Interviewer: A phenylalanine on a target helix offers a hydrophobic ring between a lysine and two arginines. The target is an ArnR1-like winged helix-turn-helix domain-containing protein from Thermoplasmata.

Its sequence is: MEEGFILSNKFRRAVFTEIVAGEHNVGRISKKHHIPLAIAEKTIKELVGAGIVKEENNRYTLTPDGEKVADKIRNQEL

The starting minibinder, of 77 residues, is: SDFEEIQLKFFEYLNRLNSGIVKKFASDVLALMRRKGISESVLRRVAELKARARRARTNDEYQDIMNEIYKAAEAAQ

Backbone model:
């Protein structure tokens, strides 16, 4: 469910991948991936709403469910 | 503002992308930018992106094109 939600959308893939890699700042993600800030912010809030990312003072980290989703995505190579 | 309208259309269209929706977004952006007298190079860029939407076949391609159109409009504001 959640892996399809991420894999089906290029913006969600990019943002989630950066969070998995240890990036916690949406502004840096926006600049690195050349995604306008408004789009990156909407995207990361979608991940928060799905319960796979959490926010504390504009710092975004994986939840335990987010860590499980990251593992599933790594294992879904066909 | 015209850019605020572009932002609203972008987020509305992003939920259900296909070639027709991407072309419609490009056309809406072109119409707004022509009214503002934006440089010919920017208008040509958006027109090229509209043409690319005809060849696109995947959601990733549609999102790439949408992102580039948005960025061109944003830079012109």
């Amino acid at each position: 469910m959640e892996e399809g939600f991420i894999l089906s959308n290029k913006f969600r893939r990019a943002v989630f991948t950066e969070i998995v890699a240890g990036e916690h700042n949406v502004g840096r993600i926006s600049k690195k991936h050349h995604i306008p800030l408004a789009i990156a912010e909407k995207t990361i809030k979608e991940l928060v709403g799905a319960g796979i990312v959490k926010e504390e003072n504009n710092r975004y980290t994986l939840t335990p469910d987010g860590e499980k989703v990251a593992d599933k995505i790594r294992n879904q190579e066909l | 503002s015209d850019f605020e309208e572009i932002q609203l259309k972008f987020f509305e269209y992003l939920n259900r992308l296909n070639s027709g929706i991407v072309k419609k977004f490009a056309s809406d952006v072109l119409a707004l930018m022509r009214r503002k007298g934006i440089s010919e190079s920017v208008l040509r860029r958006v027109a090229e992106l509209k043409a690319r939407a005809r060849r696109a076949r995947t959601n990733d391609e549609y999102q790439d094109i949408m992102n580039e159109i948005y960025k061109a409009a944003e830079a012109a504001q």

How should I read the outcomes?

Designer: Every structure and every change in binding is predicted, and none is measured. Each mutant alters the binder and is compared with the parent, the best design so far.

Interviewer: In helix 1, the binder's Phe11 rests against target Ile39 and Lys42. What does Phe11→Tyr do?

Designer: It is expected to hurt. No reliable pose emerges, but the added hydroxyl may be costly to bury against nonpolar atoms.

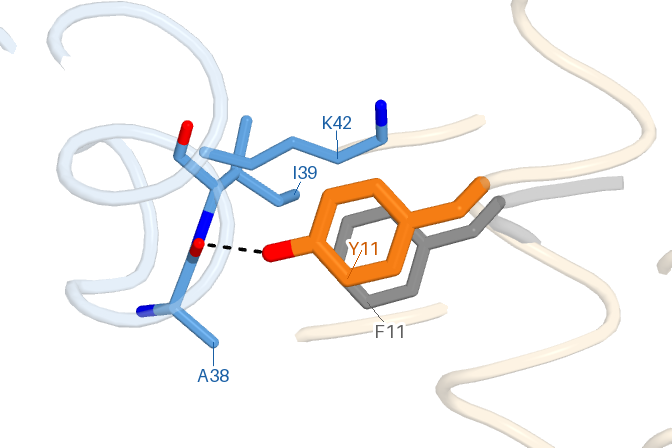
Phe11→Tyr, with the old side chain gray, the new one orange, and target Ala38, Ile39 and Lys42 blue. The close-ups each come from a single predicted structure, whose polar contacts are dashed; only those that persist from model to model count as bonds in the text.

Interviewer: Binder Leu14, on the same helix, touches the target's Phe11. What about Leu14→Met?

Designer: That mutant is a poorer predicted binder, with an uncertain pose. Flexible methionine may fit the ring less snugly than a branched side chain.

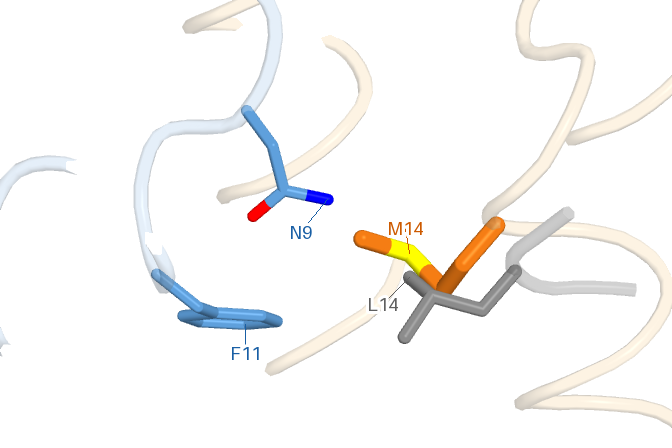
Leu14→Met beside target Asn9 and Phe11.

Interviewer: In helix 4, binder Asp60 touches target Lys10 and forms a salt bridge with target Arg13. And Asp60→Glu?

Designer: It is expected to hurt badly. The pose is unreliable, but since the charge is retained, the extra length is the likely problem.

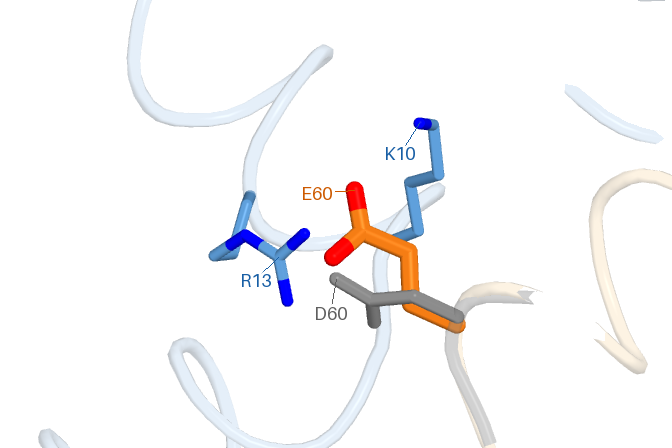
Asp60→Glu overlaid on the parent's pose, with target Lys10 and Arg13.

Interviewer: Binder Asp64 lies against target Lys10 and pairs with its charge. How does Asp64→Gln fare?

Designer: It gives a far poorer predicted binder that cannot be placed with confidence. Neutral glutamine cannot form the salt bridge, which probably matters.

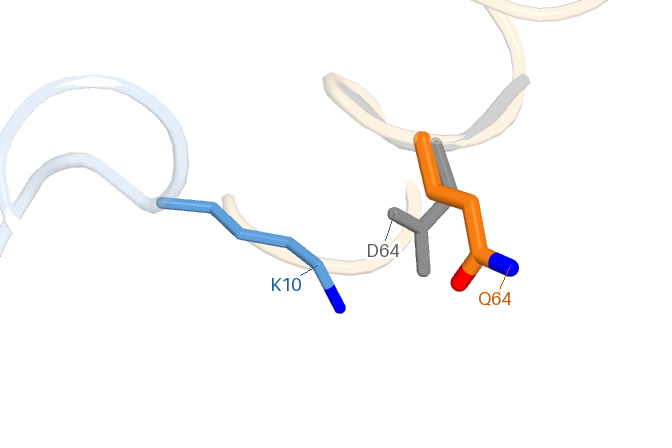
Asp64→Gln overlaid on the parent's pose, with target Lys10.

Interviewer: What of Tyr70→Phe, where the binder's ring meets target Pro36 and Ile39?

Designer: Removing the hydroxyl is expected to hurt, and leaves the pose in doubt. The parent shows no hydrogen bond from that group to the target, so the contacts don't explain this.

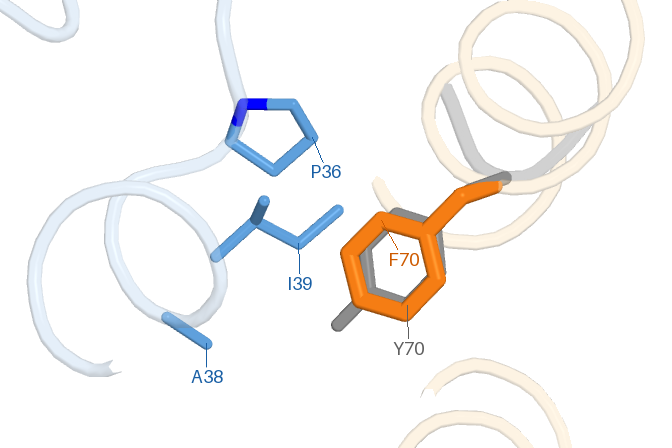
Tyr70→Phe near target Pro36, Ala38 and Ile39.

Interviewer: Back at the leucine touching target Phe11, what does Leu14→Ile do?

Designer: It makes a better predicted binder, which becomes the parent. Isoleucine keeps the ring contact, although binder Gln63 loses its hydrogen bond to the backbone of target Phe11. Branching nearer the main chain may fit this space better.

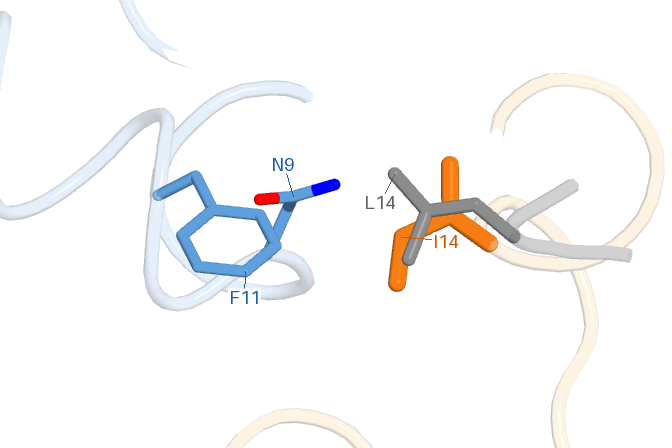
Leu14→Ile beside target Asn9 and Phe11.

Interviewer: Binder Lys71 reaches a target loop, hydrogen bonding to the His34 backbone and leaning on Pro36. What about Lys71→Tyr?

Designer: This is expected to hurt greatly. There is no dependable pose, but a rigid ring probably cannot reproduce lysine's reach to that backbone.

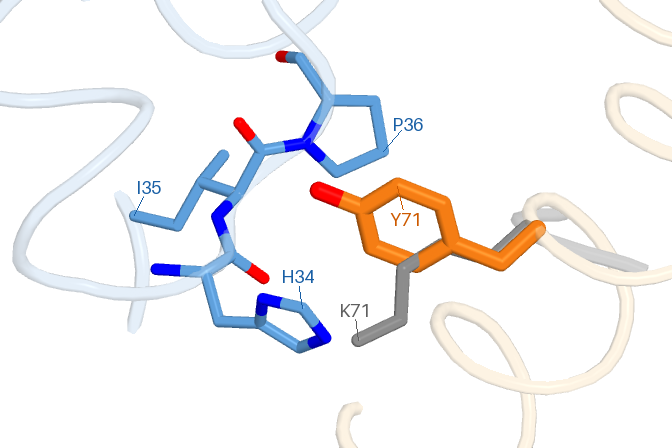
Lys71→Tyr with target His34, Ile35 and Pro36.

Interviewer: A turn earlier, binder Asn67 bonds to the same His34 backbone and touches target Phe11. And Asn67→Leu?

Designer: The substitution is expected to help, and is carried forward. Leucine gives up the hydrogen bond but contacts both target Phe11 and Pro36, suggesting that well-fitted hydrophobic packing is worth more here.

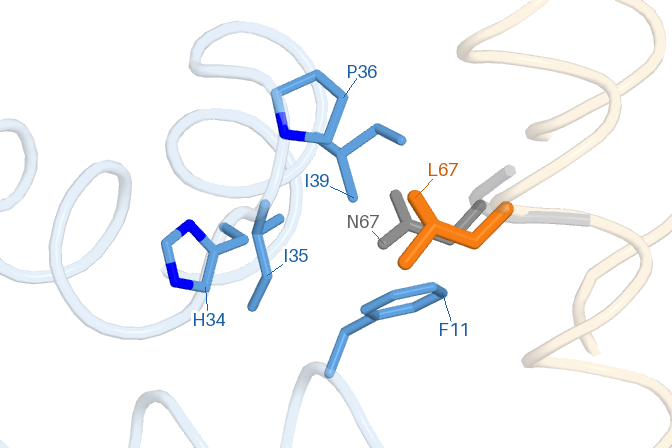
Asn67→Leu among target Phe11, His34, Pro36 and Ile39.

Interviewer: Binder Asp60 still pairs with target Arg13. What happens with Asp60→Pro?

Designer: The result is a much poorer predicted binder. Proline makes no lasting target contact, and binder Gln63 loses its packing against target Asn9. Together with the glutamate result, this suggests a need for a short acid.

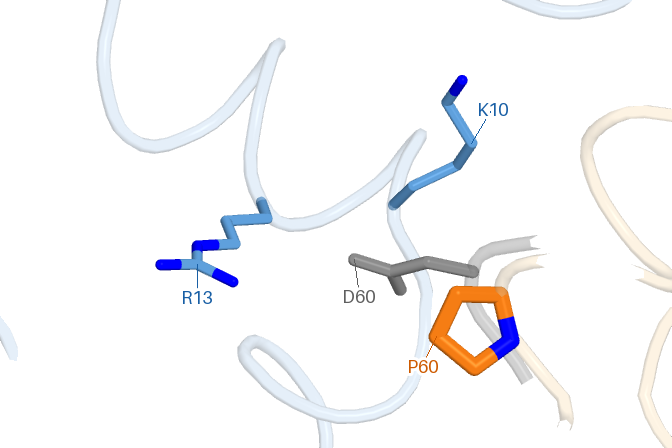
Asp60→Pro near target Lys10 and Arg13.

Interviewer: Binder Glu74, late in helix 4, only grazes target Pro36. What does Glu74→Ala do?

Designer: It is expected to hurt. Alanine has no persistent contact with the target, though losing so faint a touch hardly explains the result.

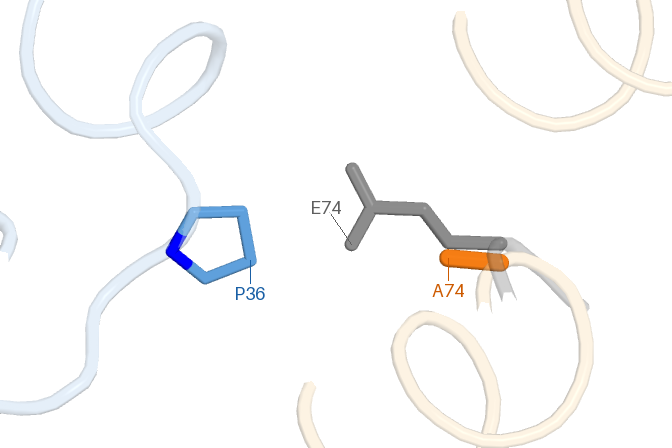
Glu74→Ala near target Pro36.

Interviewer: How about Ile14→Lys, at the contact with target Phe11?

Designer: Lysine makes a poorer predicted binder. It leaves the ring and only brushes target Asn9 and Glu46, apparently trading hydrophobic packing for very little.

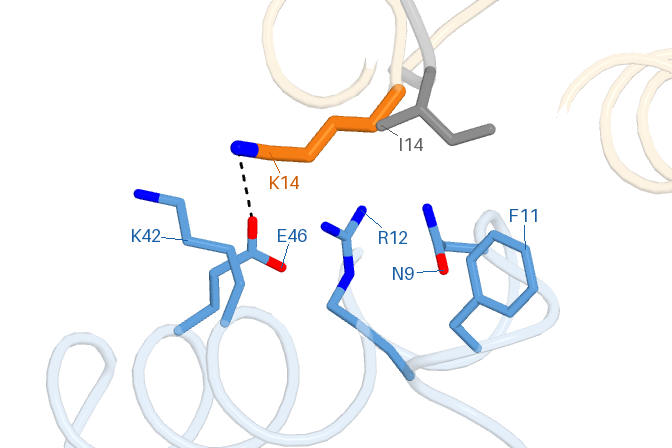
Ile14→Lys with target Asn9, Phe11 and Glu46.

Interviewer: Binder Leu67 sits against target Phe11 and Pro36. And Leu67→Ile?

Designer: That is expected to hurt severely. Isoleucine keeps both contacts and adds target Ile39, so the contacts alone give no explanation. Its branching near the backbone may suit this helix or pocket less well.

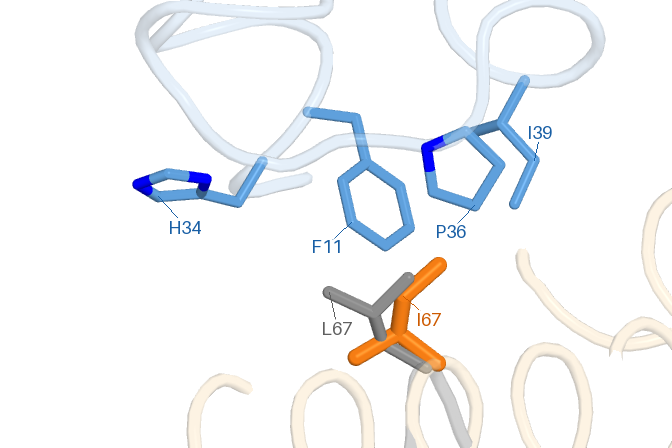
Leu67→Ile among target Phe11, His34, Pro36 and Ile39.

Interviewer: What about Lys71→Asn, replacing the lysine that engages the target's His34 backbone and Pro36?

Designer: This mutant is a poorer predicted binder. The hydrogen bond disappears and target Pro36 is scarcely touched, probably because asparagine is too short.

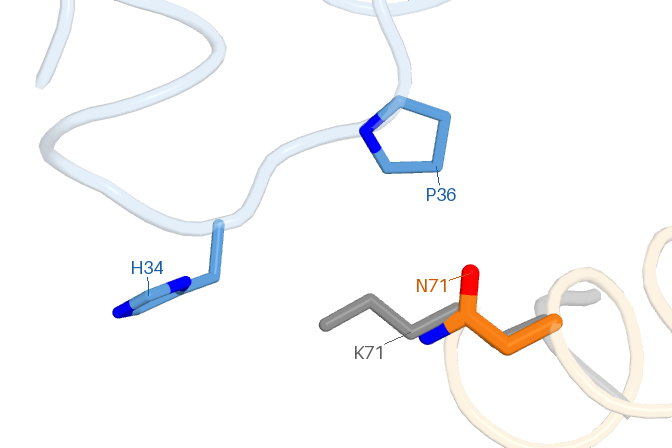
Lys71→Asn beside target His34 and Pro36.

Interviewer: Binder Phe10, in helix 1, nestles against target Phe11 and Ile39. How does Phe10→Val fare?

Designer: It is expected to hurt a great deal, and no trustworthy pose results. Valine is presumably too small to span those two hydrophobic residues.

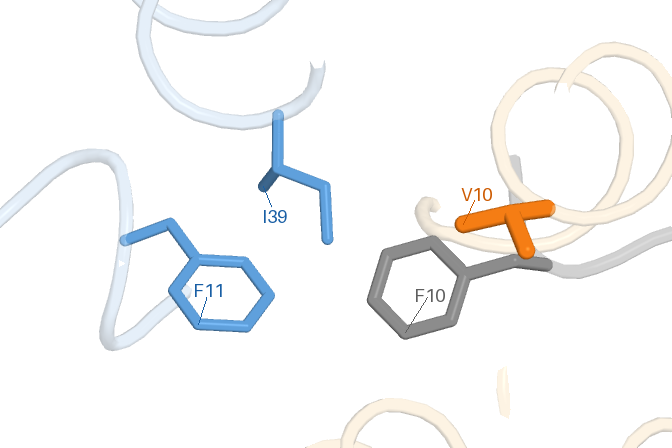
Phe10→Val with target Phe11 and Ile39.

Interviewer: Binder Asn15, in the loop after helix 1, hydrogen bonds to target Arg12. What does Asn15→Asp do?

Designer: It yields a better predicted binder and the new parent. Aspartate forms a salt bridge with target Arg12 and a hydrogen bond to target Asn9. These seem to outweigh the like charge of target Glu46 nearby.

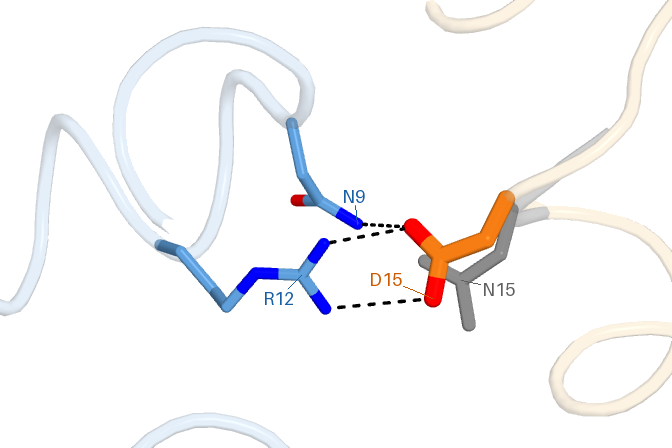
Asn15→Asp beside target Asn9 and Arg12.

Interviewer: Binder Tyr62, in helix 4, has no stable contact with the target. And Tyr62→Arg?

Designer: It is expected to help, and is kept. Arginine makes no stable contact either, although binder Asp64 regains packing against target Lys10. The effect may be indirect, and its cause is unclear.

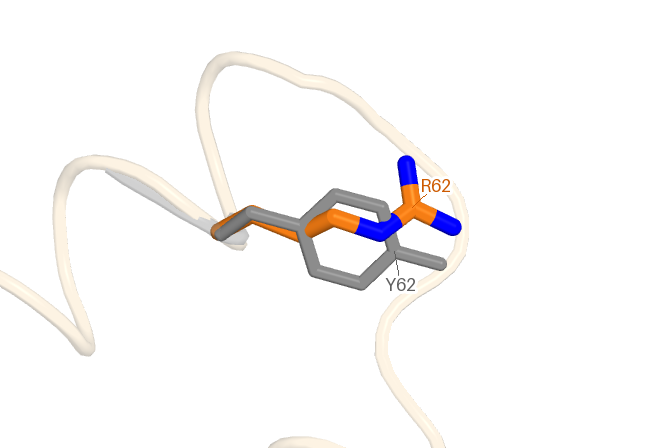
Tyr62→Arg, with no target residue close enough to draw.

Interviewer: What about Glu74→Ile, where the glutamate skims target Pro36?

Designer: A poorer predicted binder results, even though isoleucine now packs against that proline. Since alanine also loses ground, glutamate's charge or polarity may be useful at this edge.

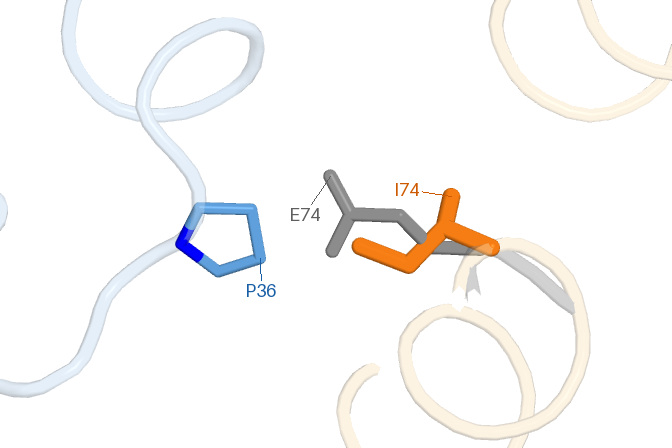
Glu74→Ile near target Pro36.

Interviewer: Binder Gln63 hydrogen bonds to the backbone of target Ser8 and Lys10, and lies against that lysine. What does Gln63→Lys do?

Designer: It is expected to hurt sharply, with the pose left uncertain. Lysine cannot both donate and accept hydrogen bonds as an amide does, and this positive stretch of the target may repel it.

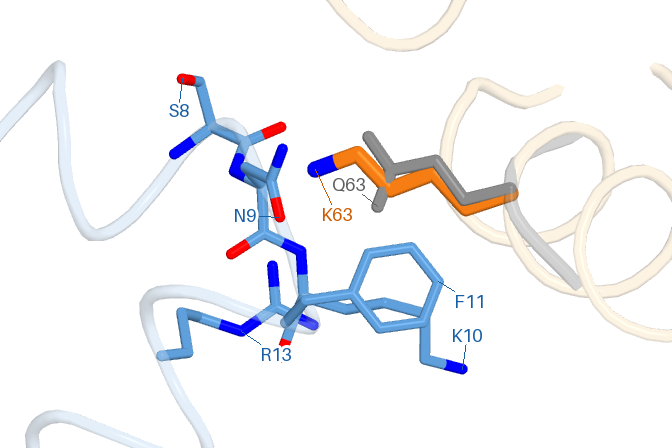
Gln63→Lys overlaid on the parent's pose, with target Ser8, Asn9, Lys10 and Arg13.

Interviewer: Binder Gln7, in helix 1, just reaches target Ala38. How does Gln7→Phe fare?

Designer: It is a far poorer predicted binder. The new ring settles on target Phe11, Pro36 and Ile39, and the pose shifts. Binder Glu4 gains contacts with target Pro36 and the Leu37 backbone, and binder Leu8 with target Ala38, but binder Phe10 loses target Phe11 and Ile39. The new ring appears to displace an existing anchor.

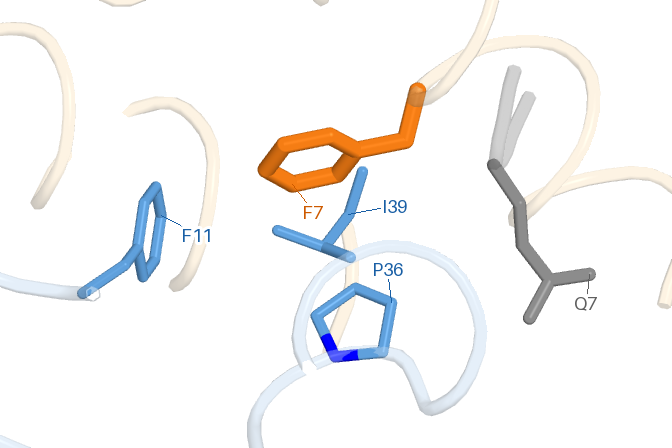
Gln7→Phe with the parent overlaid on the new pose, near target Phe11, Pro36 and Ile39.

Interviewer: Which design is best overall?

Designer: The one carrying Leu14→Ile/Asn15→Asp/Tyr62→Arg/Asn67→Leu. It is a far better predicted binder than the start, with a confidently modelled interface.

Its sequence is: SDFEEIQLKFFEYIDRLNSGIVKKFASDVLALMRRKGISESVLRRVAELKARARRARTNDERQDIMLEIYKAAEAAQ

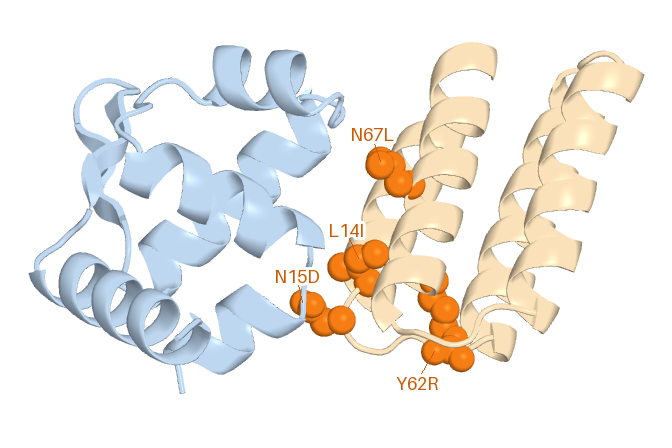
The final complex, with the target pale blue, the binder pale orange and the substituted side chains as orange spheres.

Interviewer: What does this target want from a binder?

Designer: The predictions favor closely fitted hydrophobic cover for target Phe11, Pro36 and Ile39. The binder supplies it with phenylalanines at 10 and 11, isoleucine at 14, leucine at 67 and tyrosine at 70. Shape counts, since isoleucine is preferred to leucine at 14 and the reverse holds at 67.

Around that patch, they favor binder aspartates at 15, 60 and 64, facing target Arg12, Arg13 and Lys10 respectively. Binder Gln63 and Lys71 hydrogen bond to the target backbone, as does the untested Asn59. Binder Arg62 and Glu74 are preferred for less clear reasons.

They disfavor lengthening the acid at 60, replacing those at 60 or 64 with neutral residues, and exchanging the backbone partners at 63 and 71. They also argue against shrinking the ring at 10, making 11 or 14 more polar, and adding a ring at 7 that competes for surface already covered.